The target is a VOC family protein from Nocardioides: METTAGTNAPATVSLGAVNVAAHDPEGLAAFWSTVLGAPSTSPMPGLVILPATPGGFGMMFMPRTDESGSTLHLDLTVPWGSRAAEVERLLAAGAEHRWDVLDEVPWVRWTTLADPEGNLFCLGEHPPGEPTA

The starting binder is a nanobody, numbered sequentially along its chain: DVQLQESGGGSVQAGGSLTLSCTASGLNVYGLYMGWYRQAPGKERELIATIDETGRAYYKDSVQGRFIITRDNTGDNTKSTVTLQMNRLKPEDTAVYYCNTFSKYSPRRTWGQGTRVTVSS

This is the structural model for those sequences.
């Protein structure tokens, strides 16, 4: 039996960013900046970003809040146009849909999902010519 | 809960300037997207400018180069102010302007009450 139509060859999923809810965002970012040899920037008090790690992903360090959920939040990236199909594939694999942000941030469309243990992550797609991290 | 306080609207003649302000309070400001929408009579509400917590900004083509969005998160982590400097205003900029915010970590959206801007020819 052949499964040609609707073949679920996964899109290339890449890690766009790791977001960290930290007790000391500045200290933790300095640690990871040193570990990775990556520069950091602080666009506002209490927030530190490593926009260009050697692995091609970003990091963001922010204070813990009730809204942060778990300590870590992955921002995953898929090719433009492939987000909806990848969401369906991840739901079949046991993810749970939480919400979509499709038209409110012009440089990215994403779906927020939960893994089987309720940890939130984002699956985003970026219009051609927009930065992915 | 999140509260938005808008200010700065009014009437000006074409070519004039206005500054709108929006302060979000009542939650942690990290992960917030803040922006401005506008709605002219008989038209759909449209996004005209947005800014994220890192300072990355977007402008709709019709306001690009004339409007400047800035964000100030000074003080504690429960308050963020966004300012929209509107320069070289045109009659077609006449609308009710709405501040909007949402957190990356929540499906909830918060809207301001709306601020009227009138640009006379």
């Amino acid at each position: 039996m052949e499964t040609t139509a609707g073949t679920n060859a996964p899109a290339t999923v890449s890690l766009g960013a790791v977001n960290v809810a930290a007790h000391d965002p500045e200290g933790l970012a300095a640690f990871w900046s040193t570990v990775l040899g990556a520069p950091s920037t602080s666009p506002m008090p209490g927030l530190v970003i490593l926009p260009a790690t050697p692995g091609g992903f970003g990091m963001m360090f922010m204070p813990r809040t009730d809204e942060s959920g778990s300590t870590l939040h992955l921002d995953l990236t898929v090719p433009w146009g492939s987000r909806a199909a990848e969401v369906e594939r991840l739901l079949a694999a046991g993810a749970e849909h939480r919400w979509d942000v499709l038209d409110e941030v012009p440089w990215v469309r994403w779906t927020t999902l939960a893994d089987p243990e309720g940890n939130l992550f984002c699956l985003g797609e970026h219009p051609p010519g927009e930065p992915t991290a | 809960d999140v509260q938005l306080q808008e200010s700065g609207g009014g009437s000006v003649q074409a070519g004039g300037s206005l500054t709108l302000s929006c302060t979000a309070s009542g939650l942690n400001v990290y992960g917030l997207y803040m922006g401005w929408y506008r709605q002219a009579p008989g038209k759909e509400r449209e996004l005209i400018a947005t800014i994220d917590e890192t300072g990355r900004a977007y402008y709709k083509d019709s306001v690009q180069g004339r409007f400047i969005i800035t964000r100030d998160n000074t003080g504690d982590n429960t308050k963020s102010t966004v300012t929209l400097q509107m320069n070289r205003l045109k009659p077609e900029d006449t609308a009710v302007y709405y501040c909007n915010t949402f957190s990356k970590y929540s499906p909830r959206r918060t809207w301001g009450q709306g601020t009227r801007v009138t640009v006379s020819s």

Every structure and outcome here is a computed prediction, with no laboratory measurement behind it.

## Trial 1

What do L27→I in the binder's CDR1 and S106→N in its CDR3 do? They leave the modelled interface essentially unchanged, so the starting design remains the parent sequence. I27 loses a glancing contact with target E67, while N106 grazes target W99 just as serine does. Both positions seem peripheral.

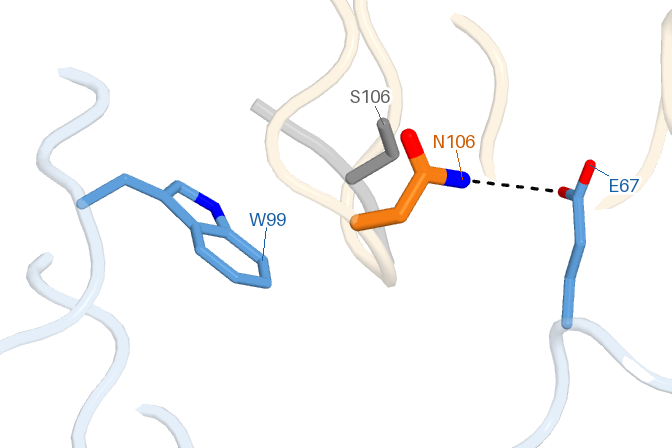
S106→N with target E67 and W99, showing the old side chain in gray, the new in orange and target residues in blue. Here and below, any dashes link polar atoms that lie close in one sampled model; the text goes by what most predictions agree on, which may be fewer bonds.

## Trial 2

What if we add aromatic bulk with D52→F in CDR2 and F102→W in CDR3? The modelled interface deteriorates sharply. In the parent sequence, D52 rests against target W107, and F102 against target V101, E104, V105 and W110. Crowding is plausible, but the variant cannot be placed reliably on the target, so its contacts are unknown.

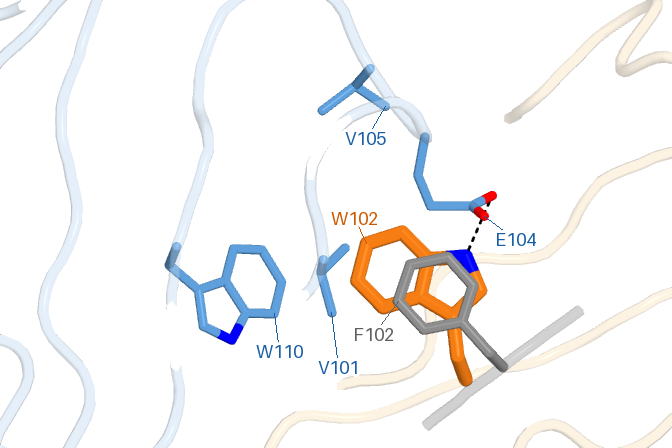
F102→W with target V101, E104, V105 and W110.

## Trial 3

How about D52→T with R109→K? The modelled interface deteriorates, and no dependable binding arrangement emerges. The parent's D52 touches target W107, and its R109 forms a salt bridge with target E104. Lysine keeps the charge but has less reach, which may matter, although either substitution could be responsible.

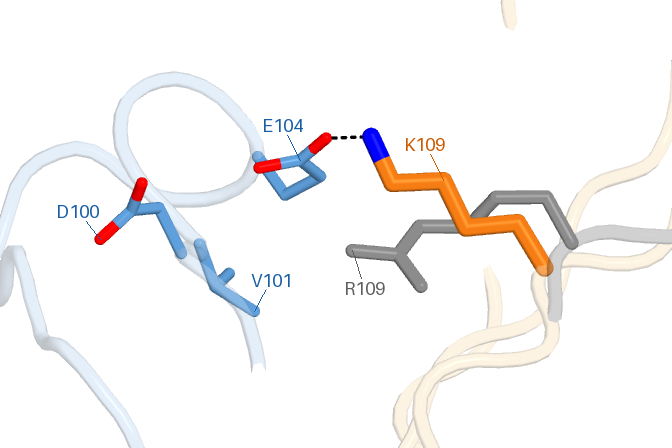
R109→K with target D100, V101 and E104.

## Trial 4

What follows from two serines, Y30→S and P107→S? The modelled interface deteriorates greatly, leaving the binder's placement uncertain. Y30 ordinarily lies against target M44, G46, L47, M62 and P63 and hydrogen-bonds to the backbone of target P45, while P107 meets target W99. Serine is probably too small and polar to cover these mostly hydrophobic surfaces.

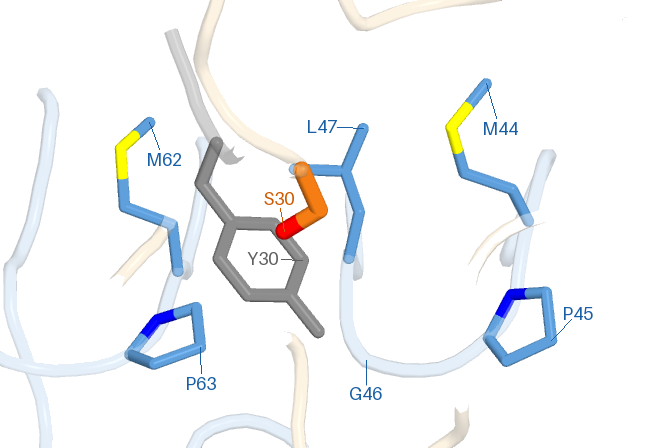
Y30→S with target M44, P45, G46, L47, M62 and P63.

## Trial 5

Suppose we make Y33→V and F102→M: what happens? The modelled interface deteriorates severely. Both original rings contact target V105 and W110, and Y33 also reaches target W107. Removing them together may strip a shared hydrophobic patch, though there is no trustworthy complex to check.

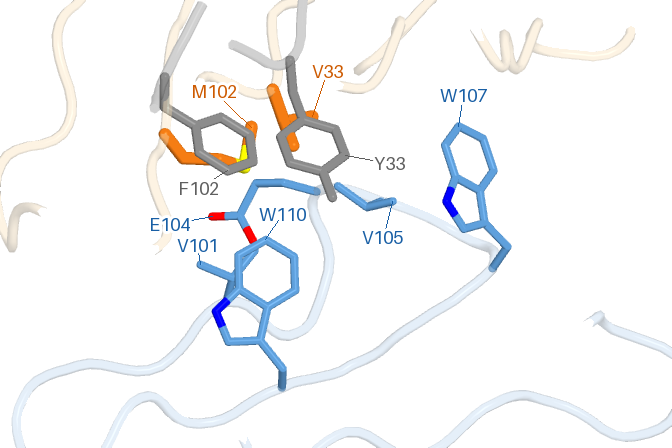
Y33→V and F102→M with target V101, E104, V105, W107 and W110.

## Trial 6

Where do Y30→K and T50→V take us? The modelled interface deteriorates, and the new contacts cannot be established. Lysine puts a charge where tyrosine covers target M44, L47 and M62, a likely mismatch. Valine also removes a hydroxyl beside target P106 and W107, so the blame cannot be divided.

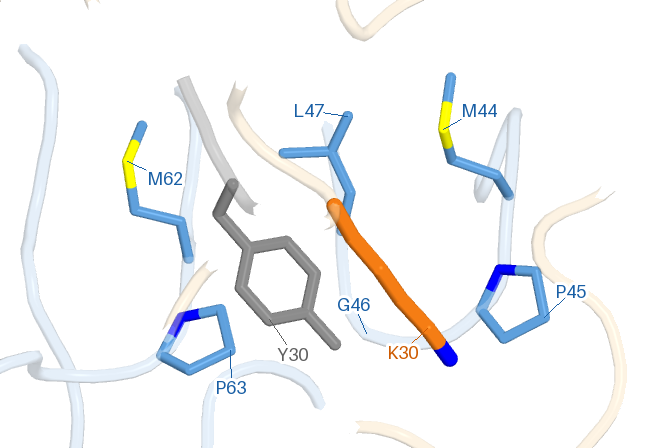
Y30→K with target M44, P45, G46, L47, M62 and P63.

## Trial 7

What would you expect of N28→K with F102→Y? The modelled interface deteriorates steeply, with no reliable fit to the target. Lysine replaces a residue touching target T65, and tyrosine adds a hydroxyl near target V101, V105 and W110. Both enlargements of position 102 accompany large losses, hinting at limited room, but neither is tested alone.

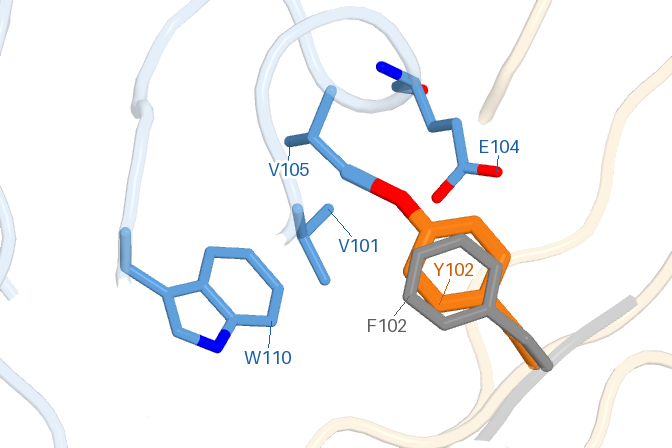
F102→Y with target V101, E104, V105 and W110.

## Trial 8

How does the binder fare with L27→N and Y105→F? Its modelled interface deteriorates. N27 picks up target T65, and F105 keeps target M62 and H73 while adding N19. Elsewhere, however, binder Y30 loses target M44 and L47 and its hydrogen bond to P45, which may outweigh those gains.

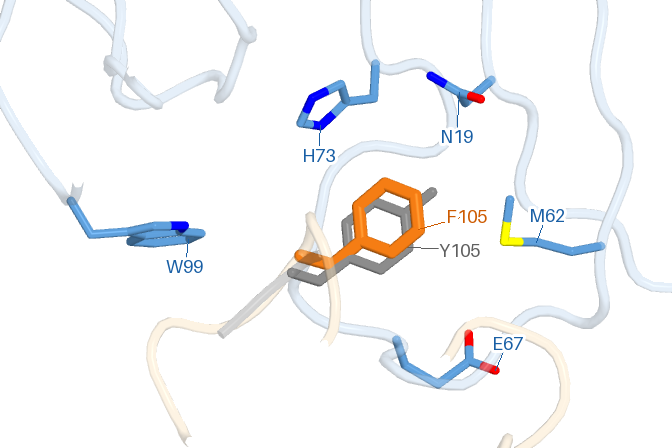
Y105→F with target residues including N19, M62 and H73.

## Trial 9

And the substitutions N28→D and T54→S? The modelled interface deteriorates. Position 28 now only brushes target T65 and P63, and position 54 trades packing against target I49 for faint contacts nearby. Binder Y105 gains a hydrogen bond to target N19, but binder Y30 suffers the same losses as in trial 8, suggesting that its seating is easily disturbed.

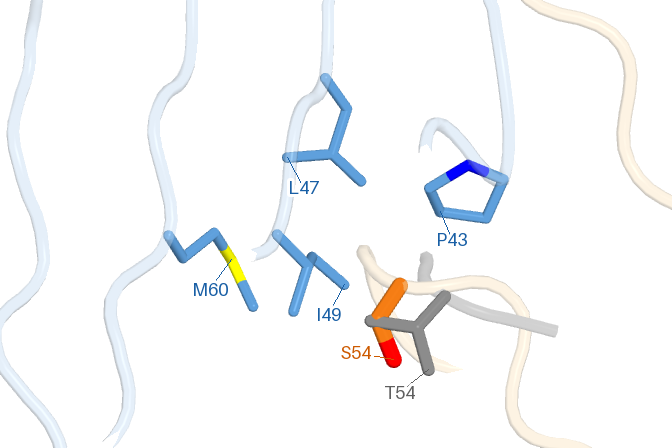
T54→S with target P43, L47, I49 and M60.

## Trial 10

What happens when Y33→D and Y58→R introduce charges? The modelled interface deteriorates drastically, and no credible complex is predicted. Both tyrosines lean on target W107, with Y33 also meeting target V105 and W110, and Y58 target P106. Charged groups probably suit this nonpolar surface poorly.

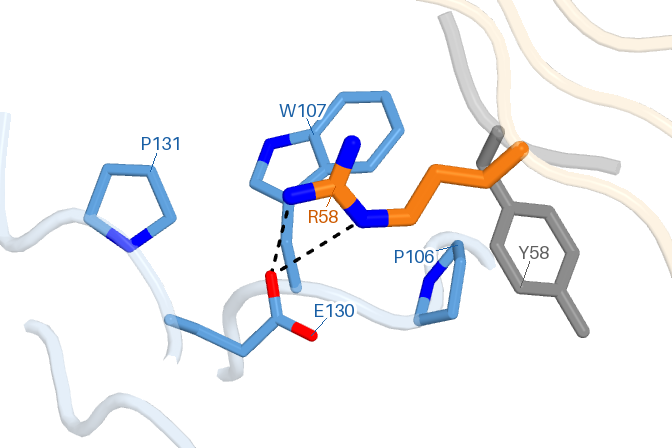
Y58→R with target P106, W107, E130 and P131.

## Trial 11

What of Y58→W together with F102→V? The modelled interface improves, and both substitutions enter the parent sequence. W58 keeps target P106 and W107, perhaps covering them better with its broader ring. V102 retains target V101 and E104 but gives up V105 and W110. A ring at 102 is thus dispensable here, though neither substitution can claim the gain alone.

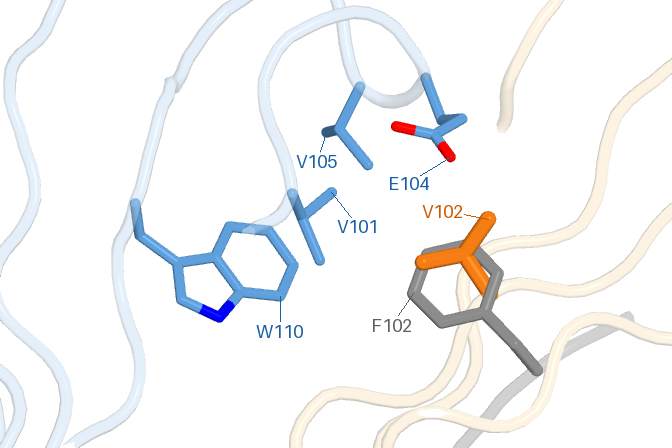
F102→V with target V101, E104, V105 and W110.

## Trial 12

What does Y33→V do by itself? The modelled interface deteriorates. Valine still touches target V105 but no longer reaches W107 or W110. With just one substitution, we can reasonably infer that the tyrosine's contact with these target tryptophans matters.

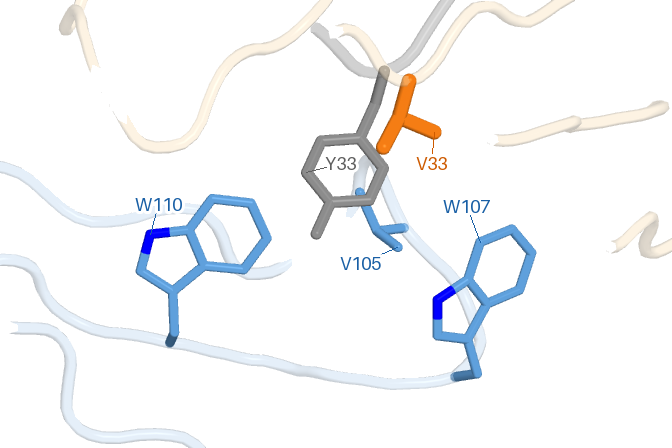
Y33→V with target V105, W107 and W110.

## Trial 13

Which way do R56→K and S106→D move things? The modelled interface improves, and the parent sequence takes on both. Local contacts explain little, since K56 still lies against target W107 and D106 still skims target W99. The benefit may be indirect: binder T50 gains a hydrogen bond to the backbone of target E104, the backbone of binder S103 bonds to target W99, and binder K104 meets target C122.

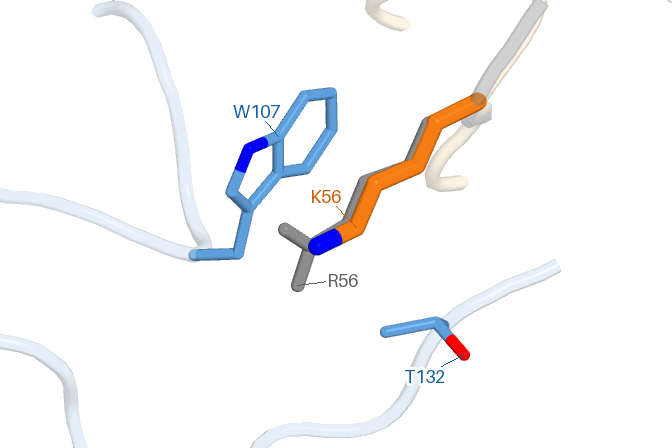
R56→K with target W107 and T132.

## Trial 14

How does a polar amide behave in Y33→Q? The modelled interface deteriorates sharply. Glutamine keeps target V105 and W107 but loses W110, and binder T50 loses its hydrogen bond to target E104. Since valine also falls short, the position seems to need a broad aromatic face.

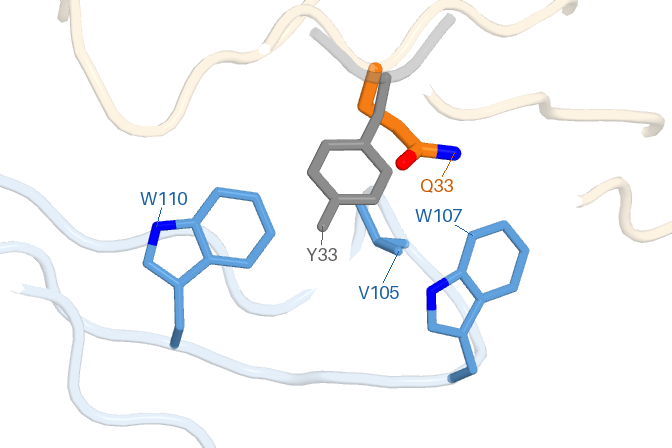
Y33→Q with target V105, W107 and W110.

## Trial 15

What comes of E53→Y in CDR2? The modelled interface improves, and Y53 joins the parent sequence. Tyrosine keeps glutamate's contacts with target L47 and M60 and adds I49. A ring plausibly suits this hydrophobic patch better than a carboxylate. Binder Y105 also reaches target M60, while binder K104 lets go of target C122.

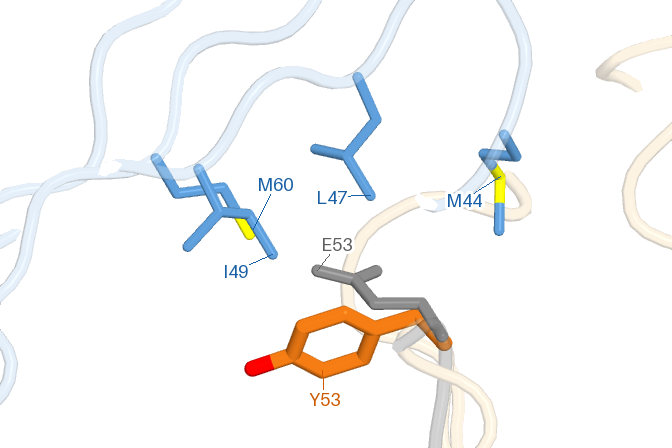
E53→Y with target M44, L47, I49 and M60.

## Trial 16

What do two phenylalanines, T54→F and R109→F, bring? The modelled interface deteriorates greatly. F54 settles against target T41, P43 and I49, where threonine only grazes the last two. But F109 makes no stable contact, forfeiting arginine's salt bridge to target E104 and hydrogen bond to the backbone of target D100. Binder K104 also loses its hydrogen bond to target N19. These polar losses may outweigh the added packing, though the substitutions are not tested separately.

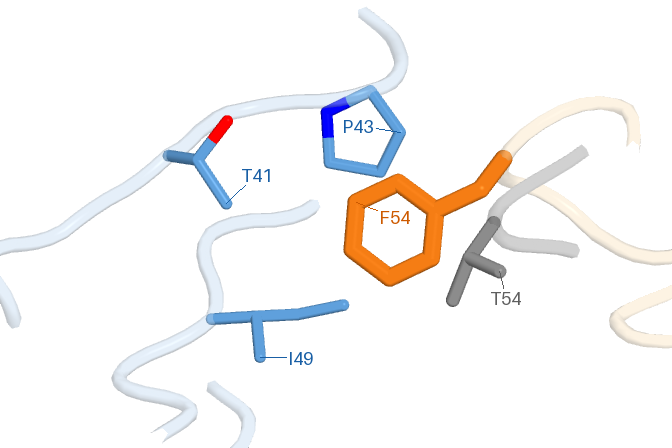
T54→F with target T41, P43 and I49.

## What the predictions favor

The best design comes from trial 15 and carries E53→Y, R56→K, Y58→W, F102→V and S106→D. Its modelled interface is confidently predicted and greatly improved over the start.

Its sequence is: DVQLQESGGGSVQAGGSLTLSCTASGLNVYGLYMGWYRQAPGKERELIATIDYTGKAWYKDSVQGRFIITRDNTGDNTKSTVTLQMNRLKPEDTAVYYCNTVSKYDPRRTWGQGTRVTVSS

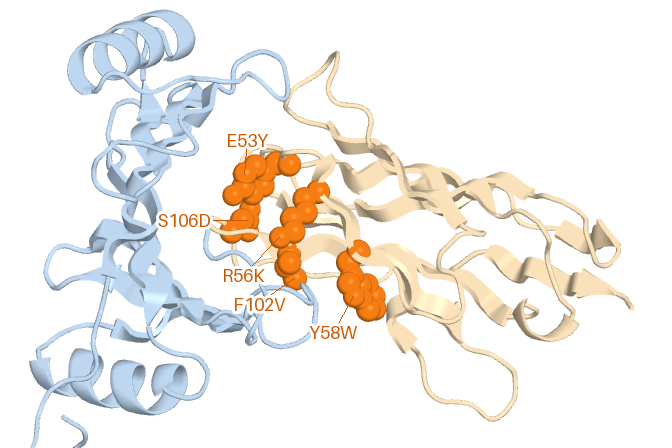
The final complex, with the target pale blue, the binder pale orange and side chains that differ from the start as orange spheres.

So what does this target want? The predictions favor aromatic side chains on its hydrophobic patches: binder Y30 on target M44, L47, M62 and P63; binder Y33 on target V105, W107 and W110; binder Y53 on target L47, I49 and M60; binder W58 on target P106 and W107; and binder Y105 on target M60, M62 and H73. The evidence is cleanest for Y33 and Y53, where single substitutions isolate the effect.

Around these rings, the favored design pairs binder K104 with target D75 and binder R109 with target E104, and keeps binder T50 for a hydrogen bond to the target's backbone. Its V102, K56 and D106 are supported only as members of paired substitutions.

The predictions argue against replacing the binder's Y33 ring and, less directly, against replacing or unseating Y30, enlarging position 102 or giving up R109. They favor added hydrophobic contact when the salt bridges and hydrogen bonds survive alongside it.